A phenylalanine flanked by glycines sat on a loop at this site, offering an aromatic ring with accessible backbone on either side. It belonged to an antibiotic biosynthesis monooxygenase from the FCB group, possibly one domain of the full protein, and the binder was a 124-residue nanobody.

Target sequence: MTENIFWLFEAVIKPGEYDNFKTVMEEMIASTEQEPGTSNYEFFLNADRTVCHIYERYADSDAALTHVGNFGANFAERFMASVEPKKFVVYGPASDPLKEVLDGFGVEYMTPLDGFAK

Starting nanobody: QVQLQESGGGLEQAGDSLRLSCAASGLTFDFYILGWFRQAPGKEREFVAYINSNGNRTYYTNSVKGRFTISRDNAKNTVYLQMNSLKPEDTAVYYCARVIFGLSPVDESEYDYWGQGTQVTVSS

The predicted pose of the binder on its target:
């Protein structure tokens, strides 16, 4: 692997915004499924449906930049209106161009140490 | 509710220094890029500077490089703009703002919350 970039994004869904969040989430999933470099794009909720985790996995930094560009162009305003971001952890060998985009947020980078992915 | 409030504006003479502050509430401050913009009378609002969430990357428009410094104190939920060597052309209302998503933080369309502004006037 190990050019893969993947991340966990945690956000609180704003009170009263769940239906808007769900609508934009469904559009984001449909759009992201068409990205050939994106292998995982999964949304998870905590028990009371107020906190969302999004797990995302990309073939490399260029694939991640493609996704970030699509998100920014088509969904960012609506998505960010529905949530308050809390945490952003990025795993893998992120390139300098990808870091320049992501460093705008409270991102924590975790670079590869050891292990495998099947 | 997210609120941004600028302070520290005033009347200065050319060559003087001034420090603007922007206090934030109602948001996860240490997650966001914050920026300063300014609008001179009769002109469009223009980008001045931005600072990333942990403060280790800053960017400036060319006309203020070397004279202005943006900084942030995440413990106080505050962003600052230190303005040195002021010129009459720095006269404007200065706004702080929060980025929606950080693709192009020089572009004001990337910002979703704006302060009310603070007036800076520089006379010769």
């Amino acid at each position: 692997m190990t050019e893969n970039i993947f991340w966990l994004f945690e956000a609180v869904i704003k009170p009263g915004e769940y239906d808007n969040f769900k609508t934009v989430m469904e559009e984001m999933i449909a759009s992201t499924e068409q990205e050939p470099g994106t292998s995982n794009y999964e949304f998870f909720l905590n028990a009371d449906r107020t906190v969302c985790h999004i797990y995302e996995r990309y073939a490399d930094s260029d694939a991640a930049l493609t996704h970030v560009g699509n998100f920014g162009a088509n969904f960012a305003e609506r998505f960010m209106a529905s949530v308050e971001p809390k945490k952003f952890v990025v795993y893998g060998p992120a390139s300098d161009p990808l870091k320049e985009v992501l460093d705008g947020f409270g991102v924590e980078y975790m670079t590869p140490l050891d292990g495998f992915a099947k | 509710q997210v609120q941004l409030q600028e302070s520290g504006g005033g009347l200065e003479q050319a060559g003087d220094s001034l420090r603007l502050s922007c206090a934030a509430s109602g948001l996860t401050f240490d997650f966001y890029i914050l920026g300063w913009f300014r609008q001179a009378p009769g002109k469009e609002r223009e980008f001045v500077a931005y600072i990333n969430s942990n403060g280790n990357r800053t960017y400036y428009t060319n006309s203020v490089k070397g004279r202005f410094t943006i900084s942030r104190d995440n413990a106080k939920n505050t962003v600052y703009l230190q303005m040195n060597s002021l010129k009459p052309e720095d006269t404007a209302v200065y706004y702080c703002a929060r980025v929606i998503f950080g693709l192009s933080p020089v572009d004001e369309s990337e910002y979703d919350y704006w302060g009310q502004g603070t007036q800076v006037t520089v006379s010769s």

Every structure and outcome here was computed, with effects judged by comparing predicted interfaces rather than by experiment. Numbering runs sequentially along each chain, without an antibody scheme. Mutations were always in the binder, and each design was built on and compared with the incumbent, the best so far.

The first design combined F31->K in CDR1 with Y111->L in CDR3. F31 had packed against the target's F9, P85, F88 and F105 and made a backbone hydrogen bond with G106; Y111 had no consistent contact. The pair came out behind in the prediction and could not be placed reliably. Lysine may have suited that greasy patch poorly, though either mutation could have been responsible.

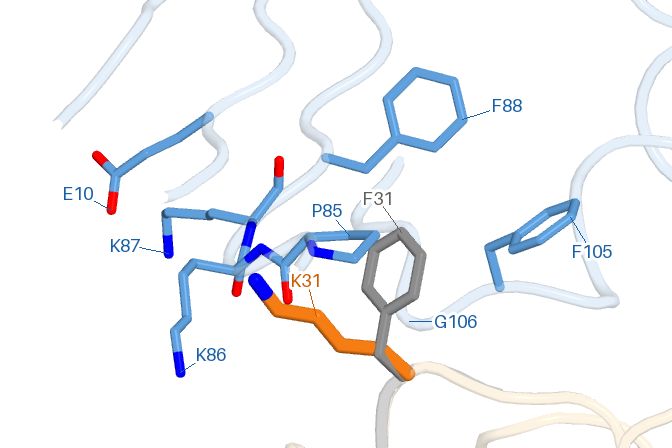
F31->K superposed near target P85, F88 and F105, with the old side chain gray, the new one orange and target residues blue. Here and below, any dashes link polar atoms that lie close in one sampled model; only those that persist from model to model count as bonds in the text.

Next came T28->Y in CDR1 and Y59->H in CDR2. T28 had hydrogen-bonded to the target's E84, K86 and P85 backbone, while Y59 had no regular partner. Computed binding went down, and the pose was uncertain. Tyrosine was perhaps too bulky for threonine's polar niche, but its effect was not isolated.

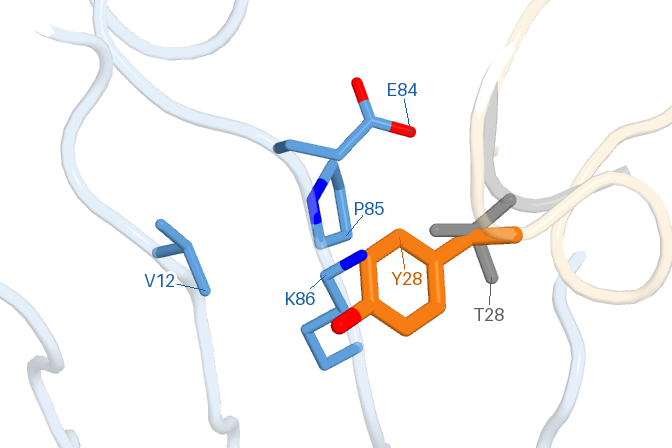
T28->Y superposed near target E84, P85 and K86.

F101->V shrank a CDR3 residue that had lain against the target's V68, F71, G72, A76 and F105. It was predicted to boost binding and became the incumbent. Valine kept V68, F71 and G72, and the pose shifted: CDR1 lost some hydrogen bonds, while binder S53 and N54 gained bonds to the target backbone at G104 and D103. The smaller side chain probably let the nanobody settle differently.

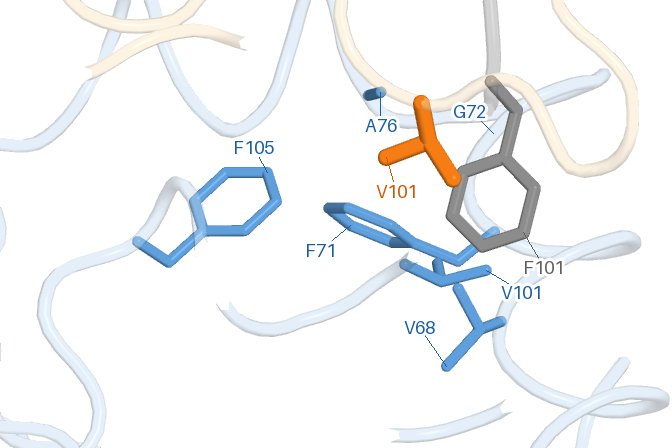
F101->V superposed near target V68, F71 and G72.

F29->Y added a hydroxyl to a CDR1 ring with no lasting target contact. Computed binding rose sharply, and the mutation was kept. Tyrosine hydrogen-bonded to the target's E77 and packed against E77, M80 and A81, while binder T28 gained a backbone bond to K14. A ring with a polar tip apparently suited this partly acidic, partly greasy helix face.

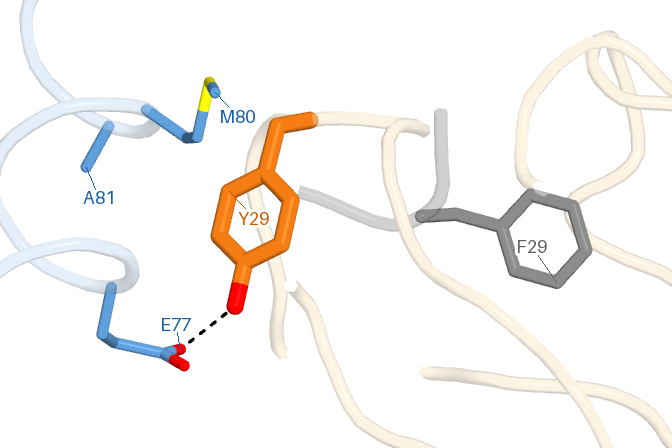
F29->Y superposed near target E77, M80 and A81.

R57->E in CDR2 was paired with L103->M in CDR3. R57 had rested on the target's E100 and salt-bridged to D103; L103 had touched target G69 and V101. The design fell far behind in the prediction, with no dependable pose. Repulsion between glutamate and the acidic target residues was a plausible cause, though methionine may have contributed.

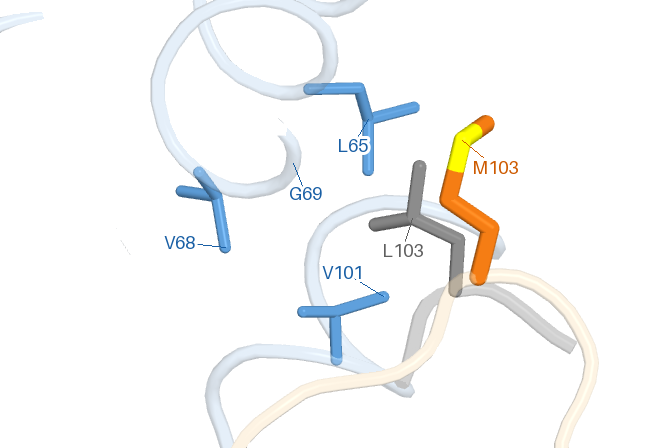
L103->M superposed near target L65, V68, G69 and V101.

F31->L replaced a ring that by then lay on the target's M80, G104 and F105. The mutation was predicted to diminish binding. Leucine only grazed G104, and binder N54 and N56 lost contacts with the same stretch of target. Hydrophobicity alone seemed insufficient without the ring's reach and flat face.

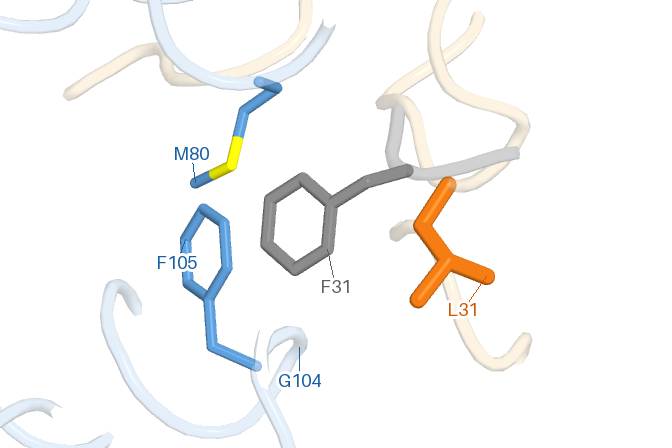
F31->L beside target M80, G104 and F105.

Two CDR3 mutations followed, R98->N and G102->A. R98 had formed a salt bridge with the target's E77, and G102 had brushed target V101. Together they came out ahead in the prediction and were carried forward. Asparagine made no stable contact, and alanine still only brushed the target. Elsewhere, binder I100 gained M80 and F31 regained P85, while Y29 lost its bond to E77. These exchanges did not clearly explain the gain, but the salt bridge was evidently dispensable.

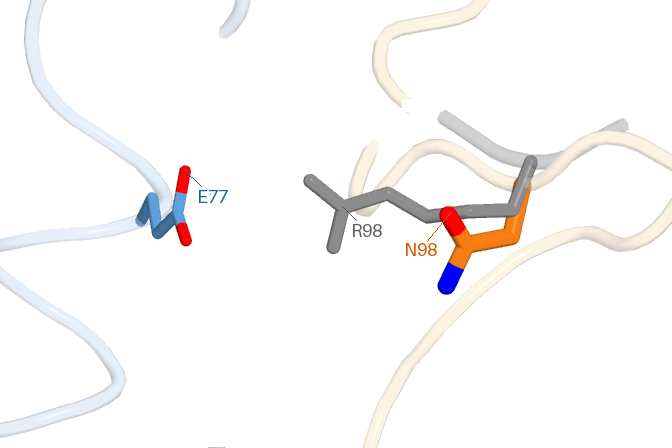
R98->N beside target E77.

I100->R and Y113->I also altered CDR3. I100 had packed on the target's A76, E77 and M80, and Y113 had leaned on and hydrogen-bonded to E77. Computed binding dropped steeply, leaving the placement unresolved. The design put a charge into a packing position and removed a hydrogen-bond donor, and either could have hurt.

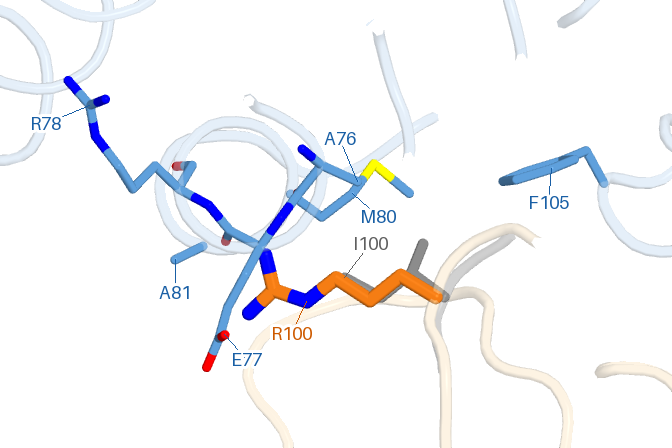
I100->R superposed near target A76, E77 and M80.

S53->Q in CDR2 came with Y113->H. S53 had hydrogen-bonded to the target's G104 backbone, and Y113 still engaged E77. This pair was predicted to boost binding and became the incumbent. Glutamine packed along G104 and F105, histidine preserved the bond and packing with E77, and binder L103 reached L65. The extra packing may have helped, although neither mutation could be credited alone.

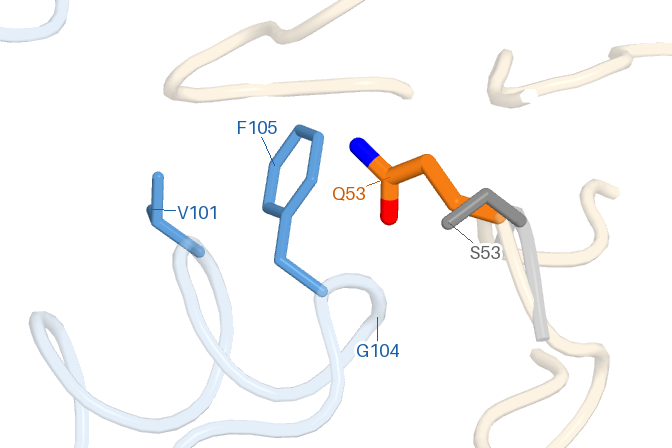
S53->Q beside target G104 and F105.

I100->R was then tried alone, where isoleucine touched the target's A76, E77, M80 and F105. It came out far behind in the prediction, again without a trustworthy pose. Arginine was therefore enough to do the damage, probably because a long, charged side chain fitted this largely nonpolar spot badly, despite E77 nearby.

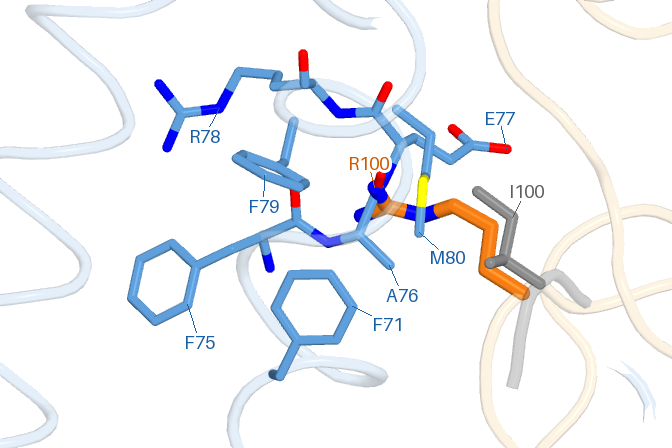
I100->R superposed near target A76, E77 and M80.

V101->F restored the binder's original ring where valine had contacted the target's V68, F71 and F105. Computed binding went down heavily. Phenylalanine touched target V68, G72, V101 and F105 but missed F71, and binder L103 lost V68. The ring likely crowded its neighbors, consistent with the earlier preference for valine.

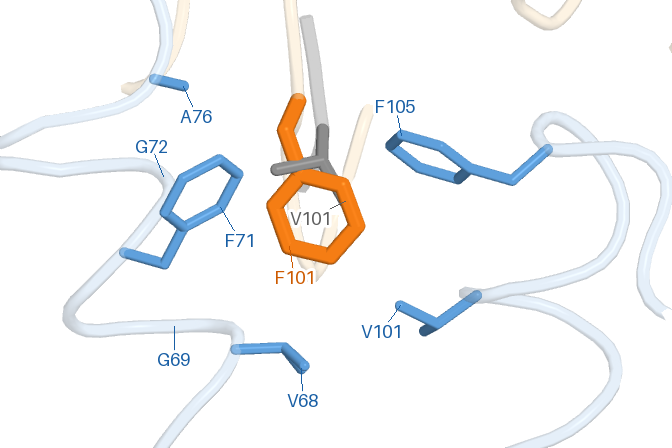
V101->F beside target V68, F71, G72 and F105.

R57->L removed an arginine that now packed on and salt-bridged to the target's E100 and D103. The design came out behind in the prediction. Leucine scarcely reached E100, and binder N56 lost its hydrogen bond to the D103 backbone. The acidic patch appeared to need a long, positive partner.

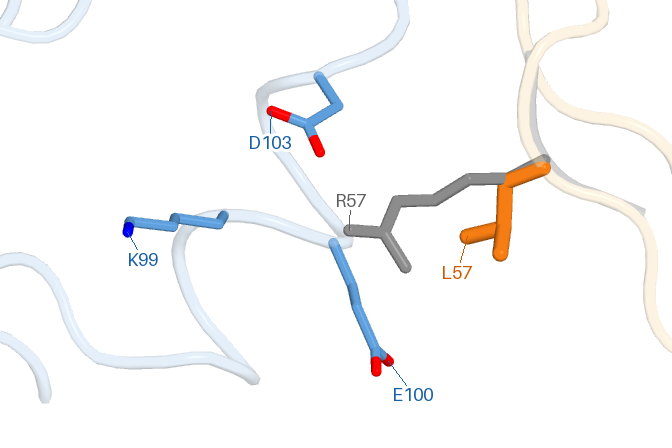
R57->L beside target E100 and D103.

L103->R changed a leucine nestled among the target's L65, V68, G69 and V101. It was predicted to diminish binding greatly. Arginine retained only L65, and binder Q53 and N56 lost contacts too. This hydrophobic pocket presumably offered nothing to compensate for burying a charge.

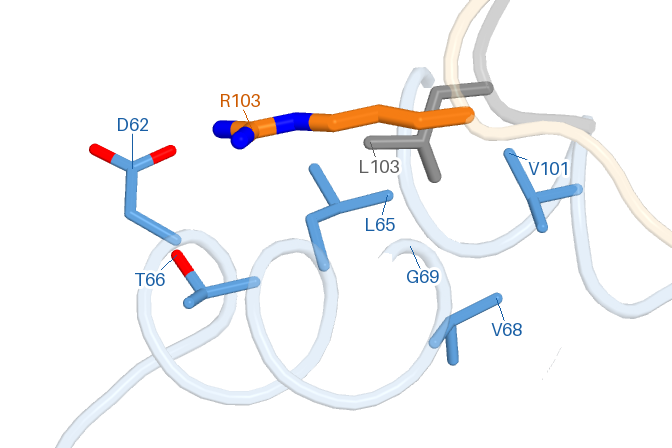
L103->R beside target L65, V68, G69 and V101.

R57->N put a short, neutral, polar residue in place of the arginine paired with the target's E100 and D103. Computed binding fell a long way. Asparagine hardly touched E100, and binder N56 again lost its backbone bond. Polarity seemed no substitute for charge and reach, though the contacts did not explain why asparagine fared worse than leucine.

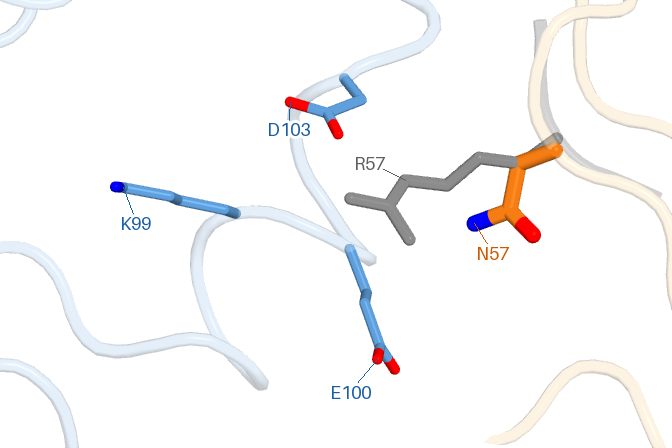
R57->N beside target E100 and D103.

Q53->R was combined with I100->Q. Q53 had lain along the target's G104 and F105, and I100 against A76, E77, M80 and F105. The prediction put this design far behind and gave it no reliable placement. Trouble from a polar residue at binder position 100 would fit the arginine result there, but Q53->R could also have been at fault.

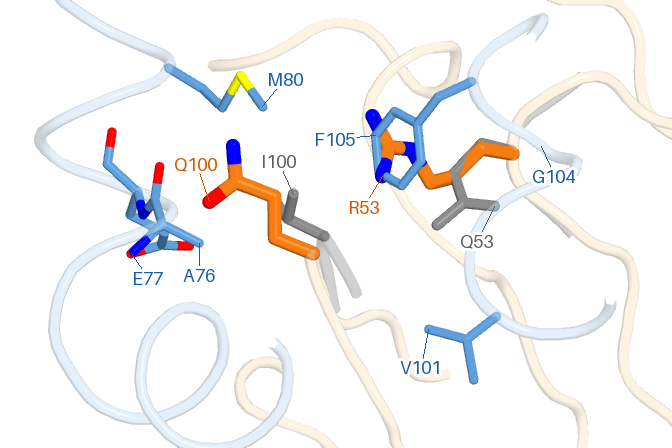
I100->Q and Q53->R superposed near target E77, M80, G104 and F105.

I100->V trimmed a carbon from the same isoleucine, which spanned the target's A76, E77, M80 and F105. Computed binding was essentially unchanged, so the incumbent stayed. Valine held A76 and E77 while giving up M80 and F105, suggesting that compact, nonpolar character mattered more than full reach.

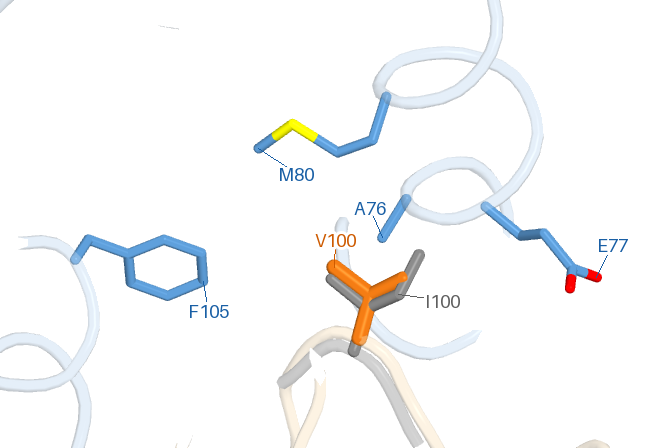
I100->V beside target A76, E77, M80 and F105.

N54->R altered a CDR2 residue that had hydrogen-bonded to the target's D103 backbone and touched G104. It came out level in the prediction and was not adopted. Arginine stretched along G104, F105 and G106, but the bonds from binder positions 54 and 56 to D103 disappeared. New packing may have offset the lost bonds.

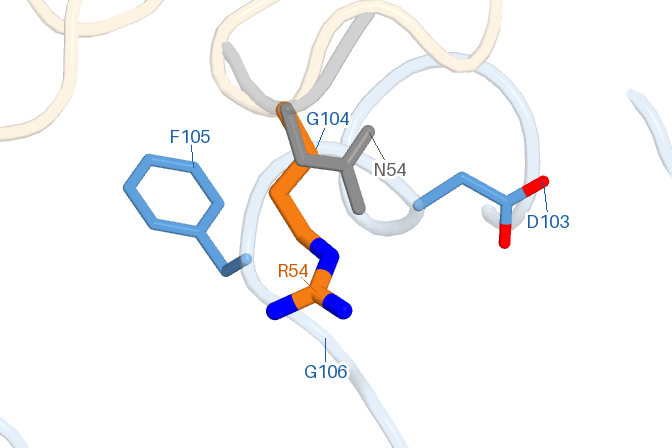
N54->R beside target D103, G104, F105 and G106.

N52->K and R57->A moved a positive charge within CDR2. N52 had only skimmed the target's D103 and G104, while R57 had salt-bridged to E100 and D103. The pair was predicted to diminish binding severely. Lysine hydrogen-bonded to the E100 backbone, alanine made little contact, and binder Q53 and N54 lost interactions. Lysine did not replace the salt bridges, whose loss was the likely cause, although it may have done harm of its own.

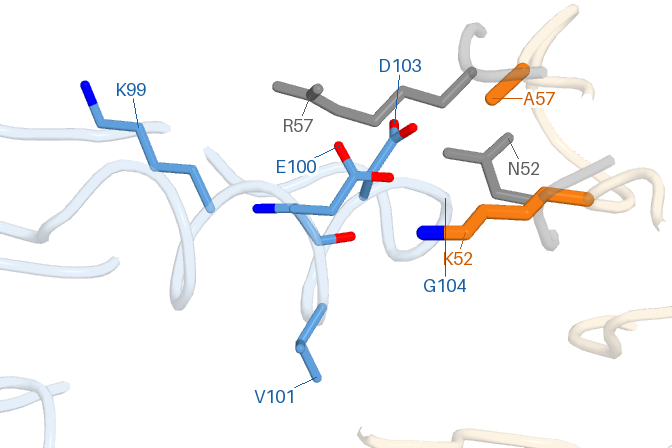
N52->K and R57->A beside target E100, D103 and G104.

The best design overall carried F29->Y, S53->Q, R98->N, F101->V, G102->A and Y113->H. It came out far ahead of the starting nanobody in the prediction, with a confidently modelled interface.

Its sequence: QVQLQESGGGLEQAGDSLRLSCAASGLTYDFYILGWFRQAPGKEREFVAYINQNGNRTYYTNSVKGRFTISRDNAKNTVYLQMNSLKPEDTAVYYCANVIVALSPVDESEYDHWGQGTQVTVSS

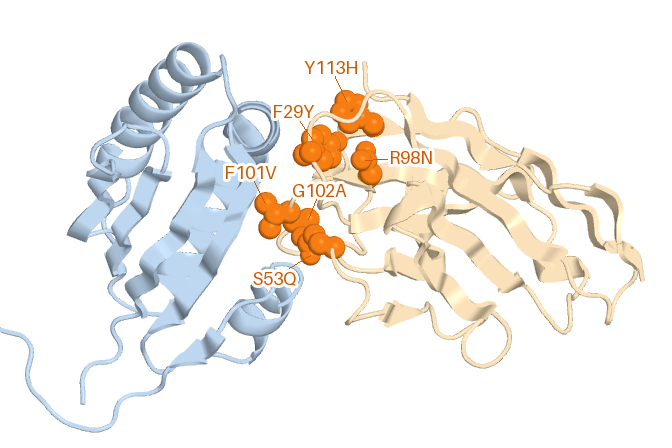
The final complex, with the target pale blue, the binder pale orange and side chains that differ from the start as orange spheres.

The predictions favored a hydrophobic CDR3 core: isoleucine or valine at binder position 100 against the target's A76 and E77, valine at 101 against V68, F71 and F105, and leucine at 103 among target L65, V68, G69 and V101. Around it, they favored the binder's F31 ring on F105, Y29 against E77 and M80, and R57 paired with E100 and D103. Binder Q53 on the target loop and H113 bonded to E77 were supported only as a pair, and position 54 accepted asparagine or arginine. They disfavored arginine at binder positions 100 and 103, phenylalanine at 101, leucine at 31, and every tested replacement of R57.